The starting design is a 90-residue helical minibinder that rests its first and third helices against a phosphopantetheine-binding protein from Micromonosporaceae. All structures and outcomes described here are computed predictions, plausible but untested by experiment.

Target sequence: MTGQDTTTAVLEIVRQVLDDPRVGPDDDLFDAGFDSLTVVRTAARVRERLGVDLPLGTYFDAATVSDLAAAVEEAR

Starting binder sequence: SSEKAKKIRKRFKIAREAFKEAYKKSGDGSAEKILELFAKFYFEILKEKGLLEDFDAIDAFYFFLAGAQENGLKDANKLYESFLKIIEKL

Structure prediction before any mutation:
């Protein structure tokens, strides 16, 4: 899976979790509606769909989908 | 929105500091003792910074779990009821 494919997959997950198809890959996640519960739900779907089990701290530290996608790529 | 994002990130930073101190002072490293110290330190730092009105039990617990994961603590996810009892007394 390429870096662009990973970004697309993570973006789809975040859009689903936030129920907002207009979230972009460089939008601030917490401005877009992330909170503790949506962090946990996102982490679960990333593990389920992409096979990567990132620490919760990585999600709380991330500014954007692009940041999360980079972390996913590093953990593969 | 932007203010909300800044506030939750600030609380997470404070929680990370509180976890570090709790972990250091726990002595034996038990997750339950670390949780008790974490709750005390996190609450006190929020109070000192004038952020106590922003305290959220669910946020605080998942901030603790993030610290537990970063430090290799097992079974910390099972401690939510213990956490609620601890914060009732703060």
């Amino acid at each position: 899976m390429t870096g662009q494919d990973t970004t697309t997959a993570v973006l789809e997950i975040v859009r689903q979790v936030l129920d907002d198809p207009r979230v972009g890959p460089d939008d601030d996640l917490f401005d877009a509606g992330f909170d503790s519960l949506t962090v946990v739900r996102t982490a679960a779907r990333v593990r389920e769909r992409l096979g990567v089990d990132l620490p919760l701290g990585t999600y709380f530290d991330a500014a954007t989908v692009s940041d999360l996608a980079a972390a996913v790529e590093e953990a593969r | 929105s932007s203010e909300k994002a800044k506030k939750i990130r600030k609380r997470f930073k404070i929680a990370r500091e509180a976890f570090k101190e709790a972990y250091k002072k726990s002595g034996d490293g038990s997750a339950e003792k670390i949780l008790e110290l974490f709750a005390k330190f996190y609450f006190e730092i929020l109070k000192e910074k004038g952020l106590l009105e922003d305290f959220d039990a669910i946020d605080a617990f998942y901030f603790f779990l993030a610290g537990a994961q970063e430090n290799g603590l097992k079974d910390a996810n099972k401690l939510y009821e213990s956490f609620l009892k601890i914060i009732e007394k703060l």

At the binder's N-terminus, the backbone of S2 hydrogen-bonds to target D31. Along helix 1, A5, I8 and R9 gather around target F30, with A5 also meeting D31, while F12 lies against target F60. Binder R9 and R16 form salt bridges with target D28 and D61, respectively, and R9 also bonds to the target backbone at A62. On helix 3, I58 rests on target L37, D59 hydrogen-bonds to target S36, and Y62 covers target S36 and V40. Binder F63 and A66 meet target F60, A66 and Q69 touch target L56, and Q69 also bonds to the L56 backbone. Each design below derives from the best one so far, called the parent sequence, and all substitutions are in the binder.

The first design is F12A/F63L/E70V. Both phenylalanines lie against target F60, whereas E70 only grazes target G57. The binder with these substitutions should bind far less avidly than the parent sequence, and they are dropped. No reliable bound arrangement emerges. Removing aromatic rings from both helices probably strips away much of the cover over target F60, although the individual effects cannot be separated.

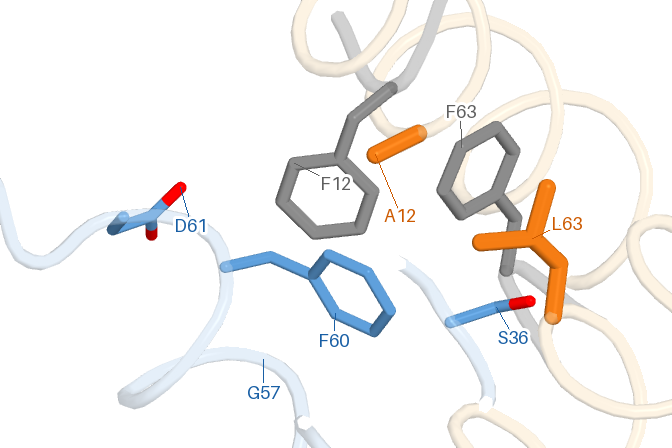
F12A and F63L beside target S36, G57, F60 and D61, with old side chains in gray, new ones in orange and target residues in blue. Throughout, dashed lines are the polar contacts of just the one model drawn; the description keeps to bonds found in a majority of the models.

In K4R/G67A/Q69E, neither K4 nor G67 starts with a persistent target contact, while Q69 touches target L56 and bonds to its backbone. With these substitutions, affinity will probably increase, and the design becomes the parent sequence. R4 hydrogen-bonds to the target backbone at F30 and F34, E69 keeps the L56 bond and lies against target P55, and A67 makes no lasting contact. Arginine's branched guanidinium group is well suited to bridging loop carbonyls, and alanine generally stabilizes a helix better than glycine. Any of the three substitutions could contribute.

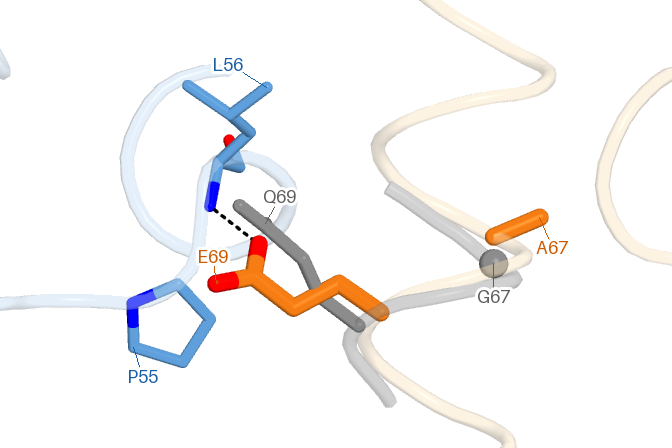
Q69E and G67A, with target P55 and L56.

Y62I replaces a helix 3 tyrosine that, in this parent sequence, covers target S36, L37 and V40. Grafting it onto the parent sequence is predicted to improve the binder's grip, and it is carried forward. I62 retains those neighbors and also reaches target F60. A compact, branched hydrocarbon appears to fit this largely nonpolar patch better than a long ring with a polar tip.

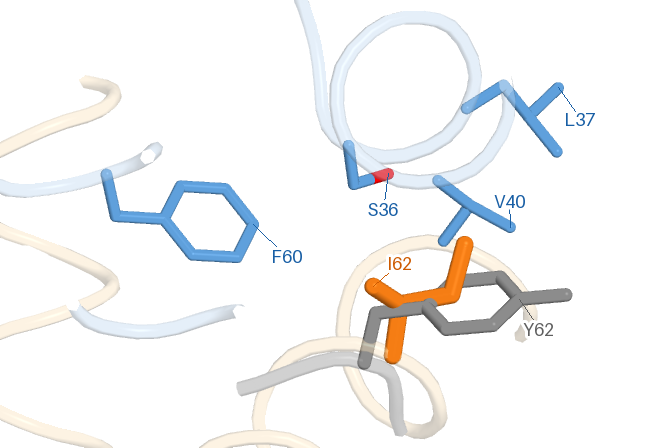
Y62I among target S36, L37, V40 and F60.

K25I changes a helix 1 lysine that has no regular partner on the target. The resulting binder should bind about as avidly as the parent sequence, which is retained. I25 also stays clear of the target, so its hydrophobic side chain presumably has nothing there to bury itself against.

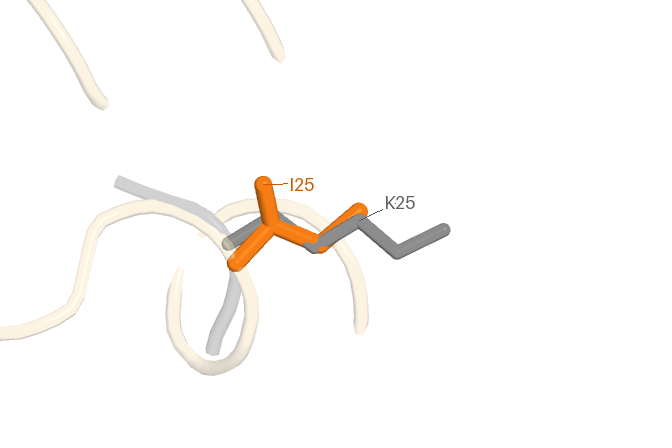
K25I, with no target residue near enough to be drawn.

S1P alters the binder's first residue, which brushes target D28 and D31. Affinity will probably stay put, and the substitution is not adopted. Proline makes the same glancing contacts, while binder A5 loses its contact with target D31. The tip of the chain seems to contribute little with either side chain.

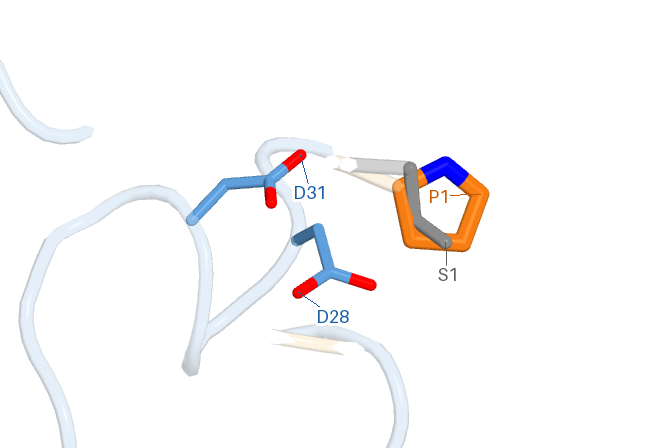
S1P near target D28 and D31.

A5M lengthens the helix 1 side chain that sits against target F30 and D31. Introducing it is predicted to loosen the grip greatly, so alanine stays. M5 still meets F30 but no longer D31. The likely difficulty is space: a methyl group lets the helix approach closely, and methionine may be too large to allow the same fit.

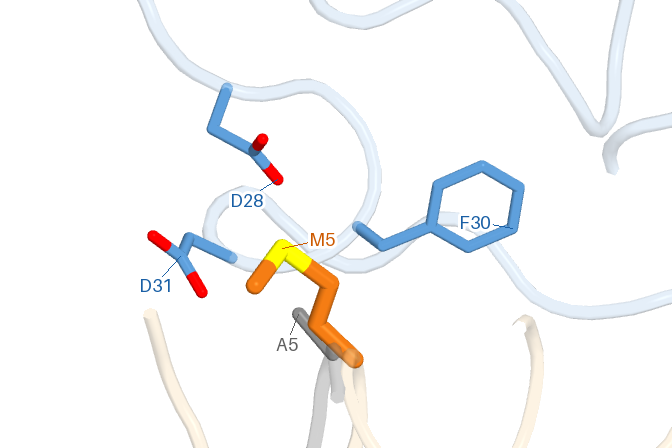
A5M beside target D28, F30 and D31.

L37K affects the binder's own L37, on helix 2, which has no sustained contact with the target. This binder should bind about as avidly as the parent sequence, and the leucine is kept. K37 finds no target partner either, which may explain why adding a positive charge brings no benefit against an acidic target.

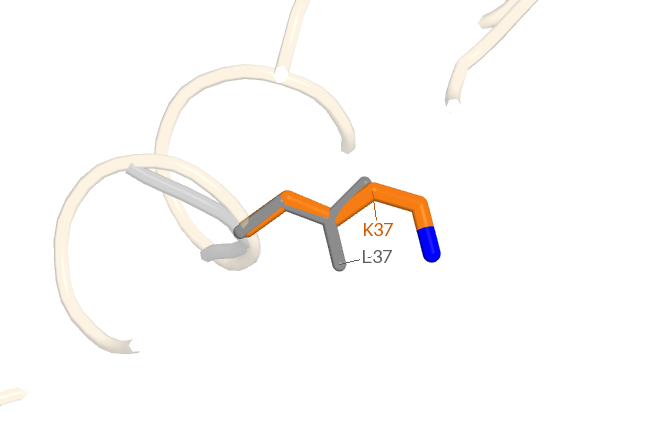
Binder L37K, with no target residue within drawing range.

N77E places a negative charge on helix 4, where the asparagine does not engage the target. Affinity will probably remain much the same, and the parent sequence stands. E77 is likewise unengaged, so its charge is probably too remote from the interface to matter.

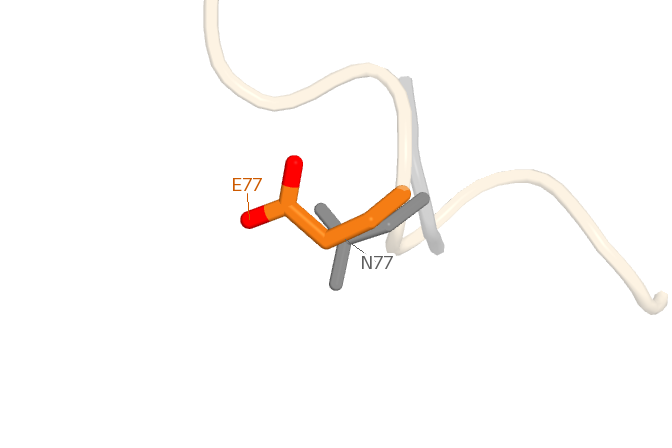
N77E, with no target residue close enough to show.

D59L replaces the helix 3 aspartate that hydrogen-bonds to target S36. Placed on the parent sequence, it is expected to weaken the grip severely and is discarded. The binder no longer adopts a convincing position on the target. Leucine has a similar branched shape but cannot accept a hydrogen bond, which suggests that the polar pairing with S36 helps to locate helix 3.

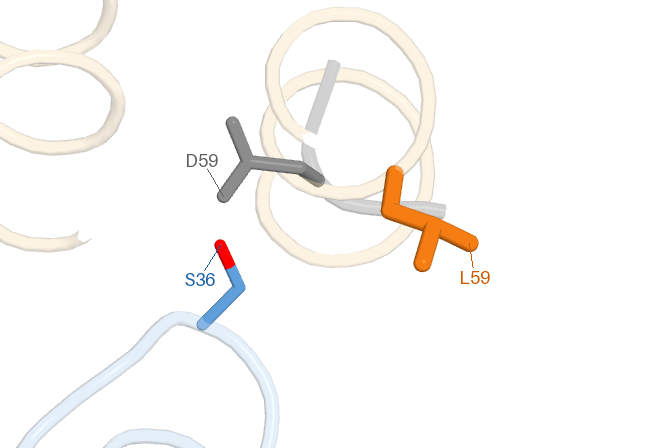
D59L opposite target S36.

A5T/R16K/E69A changes the alanine against target F30 and D31, the arginine paired with target D61, and the glutamate that meets target P55 and the L56 backbone. This binder should bind far less avidly than the parent sequence and is not kept. T5 stays on F30 and hydrogen-bonds to D31, but K16 scarcely reaches D61 and A69 disengages. Helix 4 gains contacts, with binder Y80 on target L56, F83 on target V40, and E81 in a salt bridge with target R47. These additions apparently fail to offset the losses at positions 16 and 69, or possible crowding at position 5.

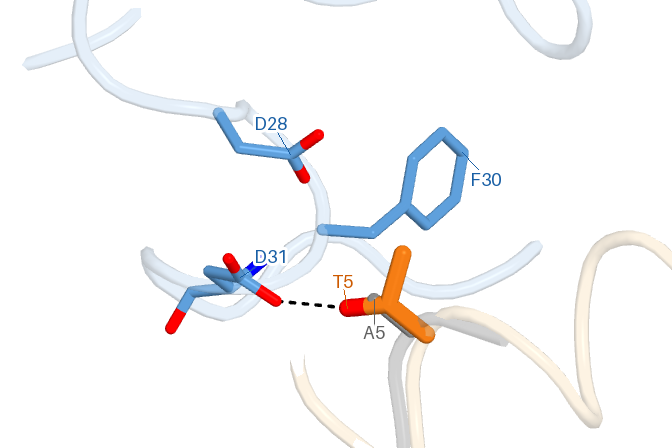
A5T beside target D28, F30 and D31.

S82K exchanges a helix 4 serine that lacks any consistent target contact. With lysine there, affinity will probably hold steady, so the parent sequence is unchanged. K82 picks up no interaction, and its extra length and charge seem to go unused.

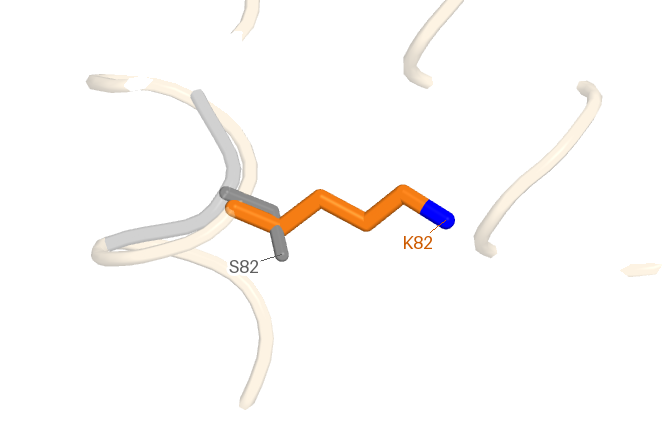
S82K, with no target residue near enough to appear.

In S1T/R9Y/D59I, the original S1 lightly touches target D28 and D31, R9 pairs with target D28 and leans on F30, and D59 bonds to target S36. Adding this set is predicted to loosen the grip sharply, and it is set aside. No dependable complex is obtained from which to read new contacts. Tyrosine cannot reproduce the salt bridge, nor isoleucine the hydrogen bond. Given D59L, the change at position 59 might suffice, leaving the cost of R9Y uncertain.

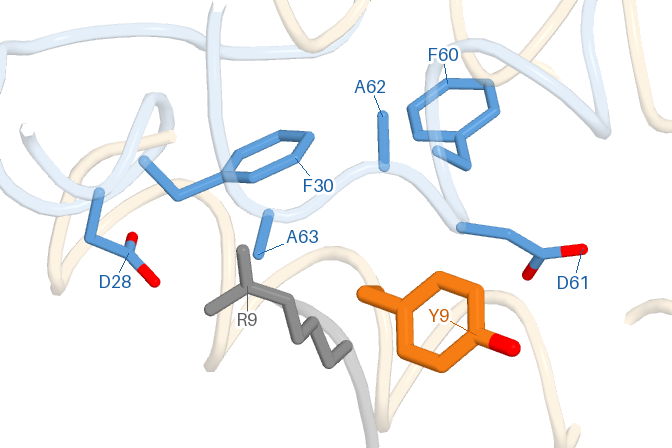
R9Y laid onto the earlier design's pose, with target D28, F30, F60, D61, A62 and A63.

S2R/R9W/F63Y involves S2, which bonds to target D31 through both backbone and side chain, R9, which engages target D28 and F30, and F63, which adjoins target F60. The binder carrying them should bind far less avidly than the parent sequence, which remains in place. R2 keeps only the backbone bond, W9 has no stable contact, and Y63 still meets F60. Binder A5 also loses touch with D31. Poorer pairing with the acidic D28 and D31 is a plausible cause, though burying the Y63 hydroxyl could add a penalty.

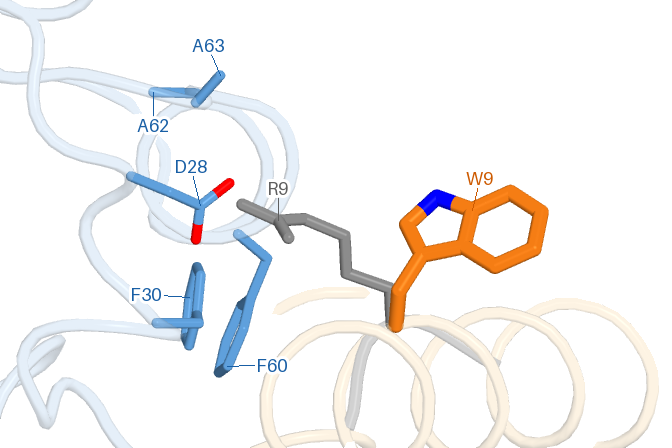
R9W with target D28, F30, F60, A62 and A63.

R4F/F12L/I62L spans both binding helices. R4 bonds to the target backbone at F30, G33 and F34, F12 covers target G57 and F60, and I62 fits among target S36, L37, V40 and F60. With these substitutions, affinity will probably fall steeply, and none is retained. F4 rests on F30 without the hydrogen bonds, L12 loses G57, and L62 loses target L37. Binder A5 and A66 also part from target D31 and F60, respectively. The pattern suggests a generally looser fit that cannot be assigned to one substitution.

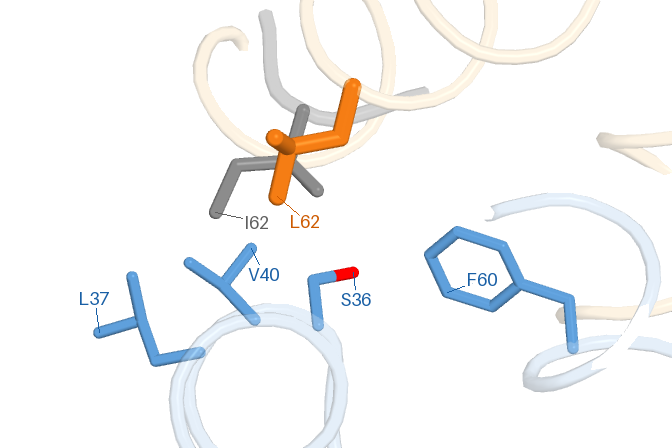
I62L among target S36, L37, V40 and F60.

E70Q neutralizes a helix 3 glutamate that lies close to target D61, another negative charge. This substitution is predicted to loosen the grip, so glutamate stays. Q70 makes no regular contact with the target. Removing an apparent repulsion might have been expected to help, and the contacts do not explain the result.

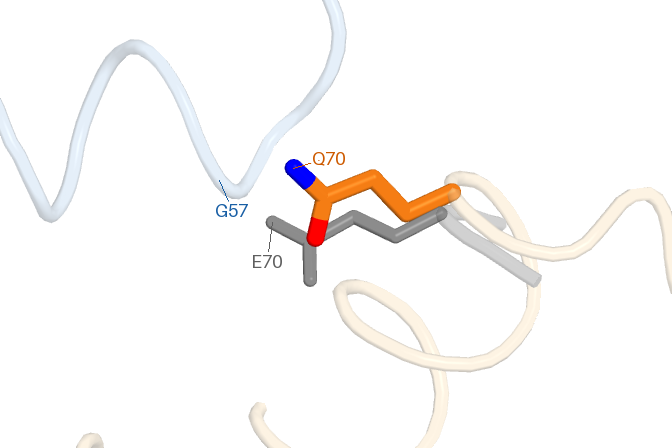
E70Q near target G57.

R4K/S30N/F61W replaces the arginine bonded to the target backbone at F30, G33 and F34, together with binder S30 in a loop and F61 on helix 3, neither of which engages the target. This binder should bind about as avidly as the parent sequence and does not replace it. None of the new residues holds a steady contact. The R4 hydrogen bonds thus seem dispensable, unless the other substitutions compensate, which cautions against crediting arginine alone for the earlier gain from K4R/G67A/Q69E.

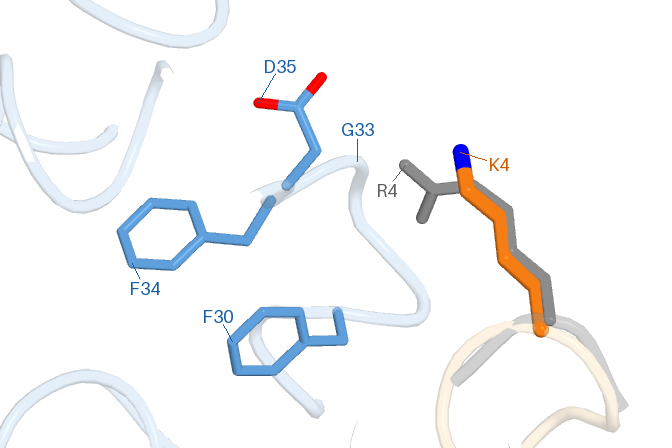
R4K beside target F30, G33, F34 and D35.

In S1P/I62L/D75G, S1 skims target D28 and D31, I62 contacts target S36, L37, V40 and F60, and the loop residue D75 has no target partner. Affinity will probably decrease, and the parent sequence is kept. P1 remains marginal and G75 unengaged, while L62 holds only S36 and V40. Binder A5 loses target D31, although Y80, F83 and L84 on helix 4 now meet target L56, V40 and A44, respectively. Because S1P alone is roughly neutral, the likelier causes are leucine's different branching at position 62 or added loop flexibility from glycine.

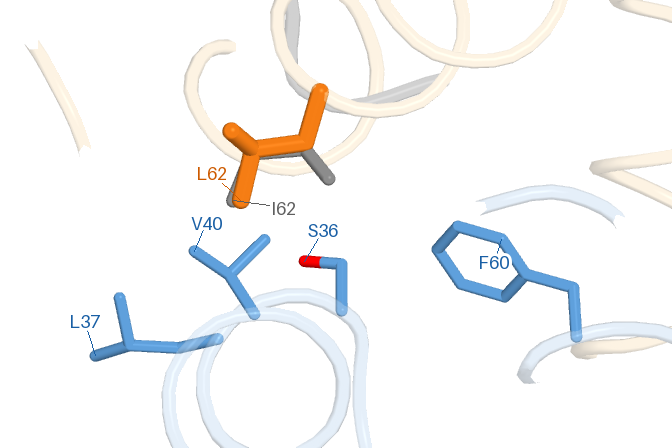
I62L with target S36, L37, V40 and F60.

The best design overall carries K4R/Y62I/G67A/Q69E. It is predicted to bind far better than the starting design, and its interface is modelled with confidence.

Final binder sequence: SSERAKKIRKRFKIAREAFKEAYKKSGDGSAEKILELFAKFYFEILKEKGLLEDFDAIDAFIFFLAAAEENGLKDANKLYESFLKIIEKL

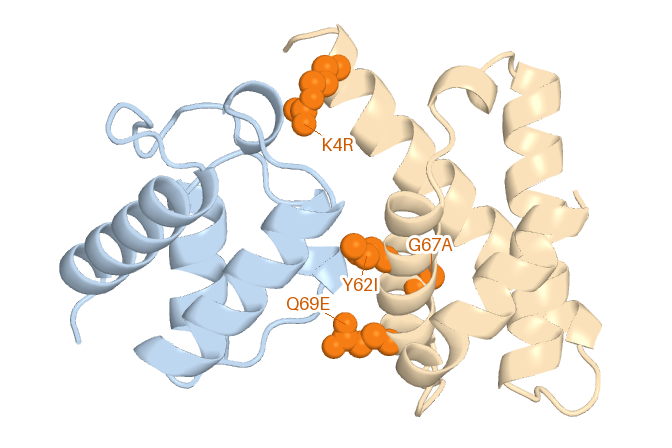
The whole final complex, with the target in pale blue, the binder in pale orange and side chains that differ from the start as orange spheres.

The predictions favor a binder that covers this target's exposed hydrophobic residues closely and pairs with the polar groups around them. Target F60 is best served by binder F12, F63, a small A66 and isoleucine at position 62, which also spans target S36, L37 and V40 and is preferred to tyrosine and possibly leucine. Binder I58 adds cover on target L37, while I8 and a small A5 sit on target F30. Among polar contacts, binder D59 with target S36 has the most direct support. The pairings of binder S2, R9 and R16 with target D31, D28 and D61, respectively, and of E69 with the target L56 backbone, also appear worth keeping, though they are tested only in combinations. Position 4 seems to accept arginine or lysine, and position 70 favors glutamate over glutamine.

The predictions argue against bulk at position 5, a hydrophobic residue at position 59, and combinations that shrink the aromatics around target F60 or remove the salt bridges. Single substitutions away from the interface bring no predicted gain, and added helix 4 contacts do not appear to compensate for a poorer fit along helices 1 and 3.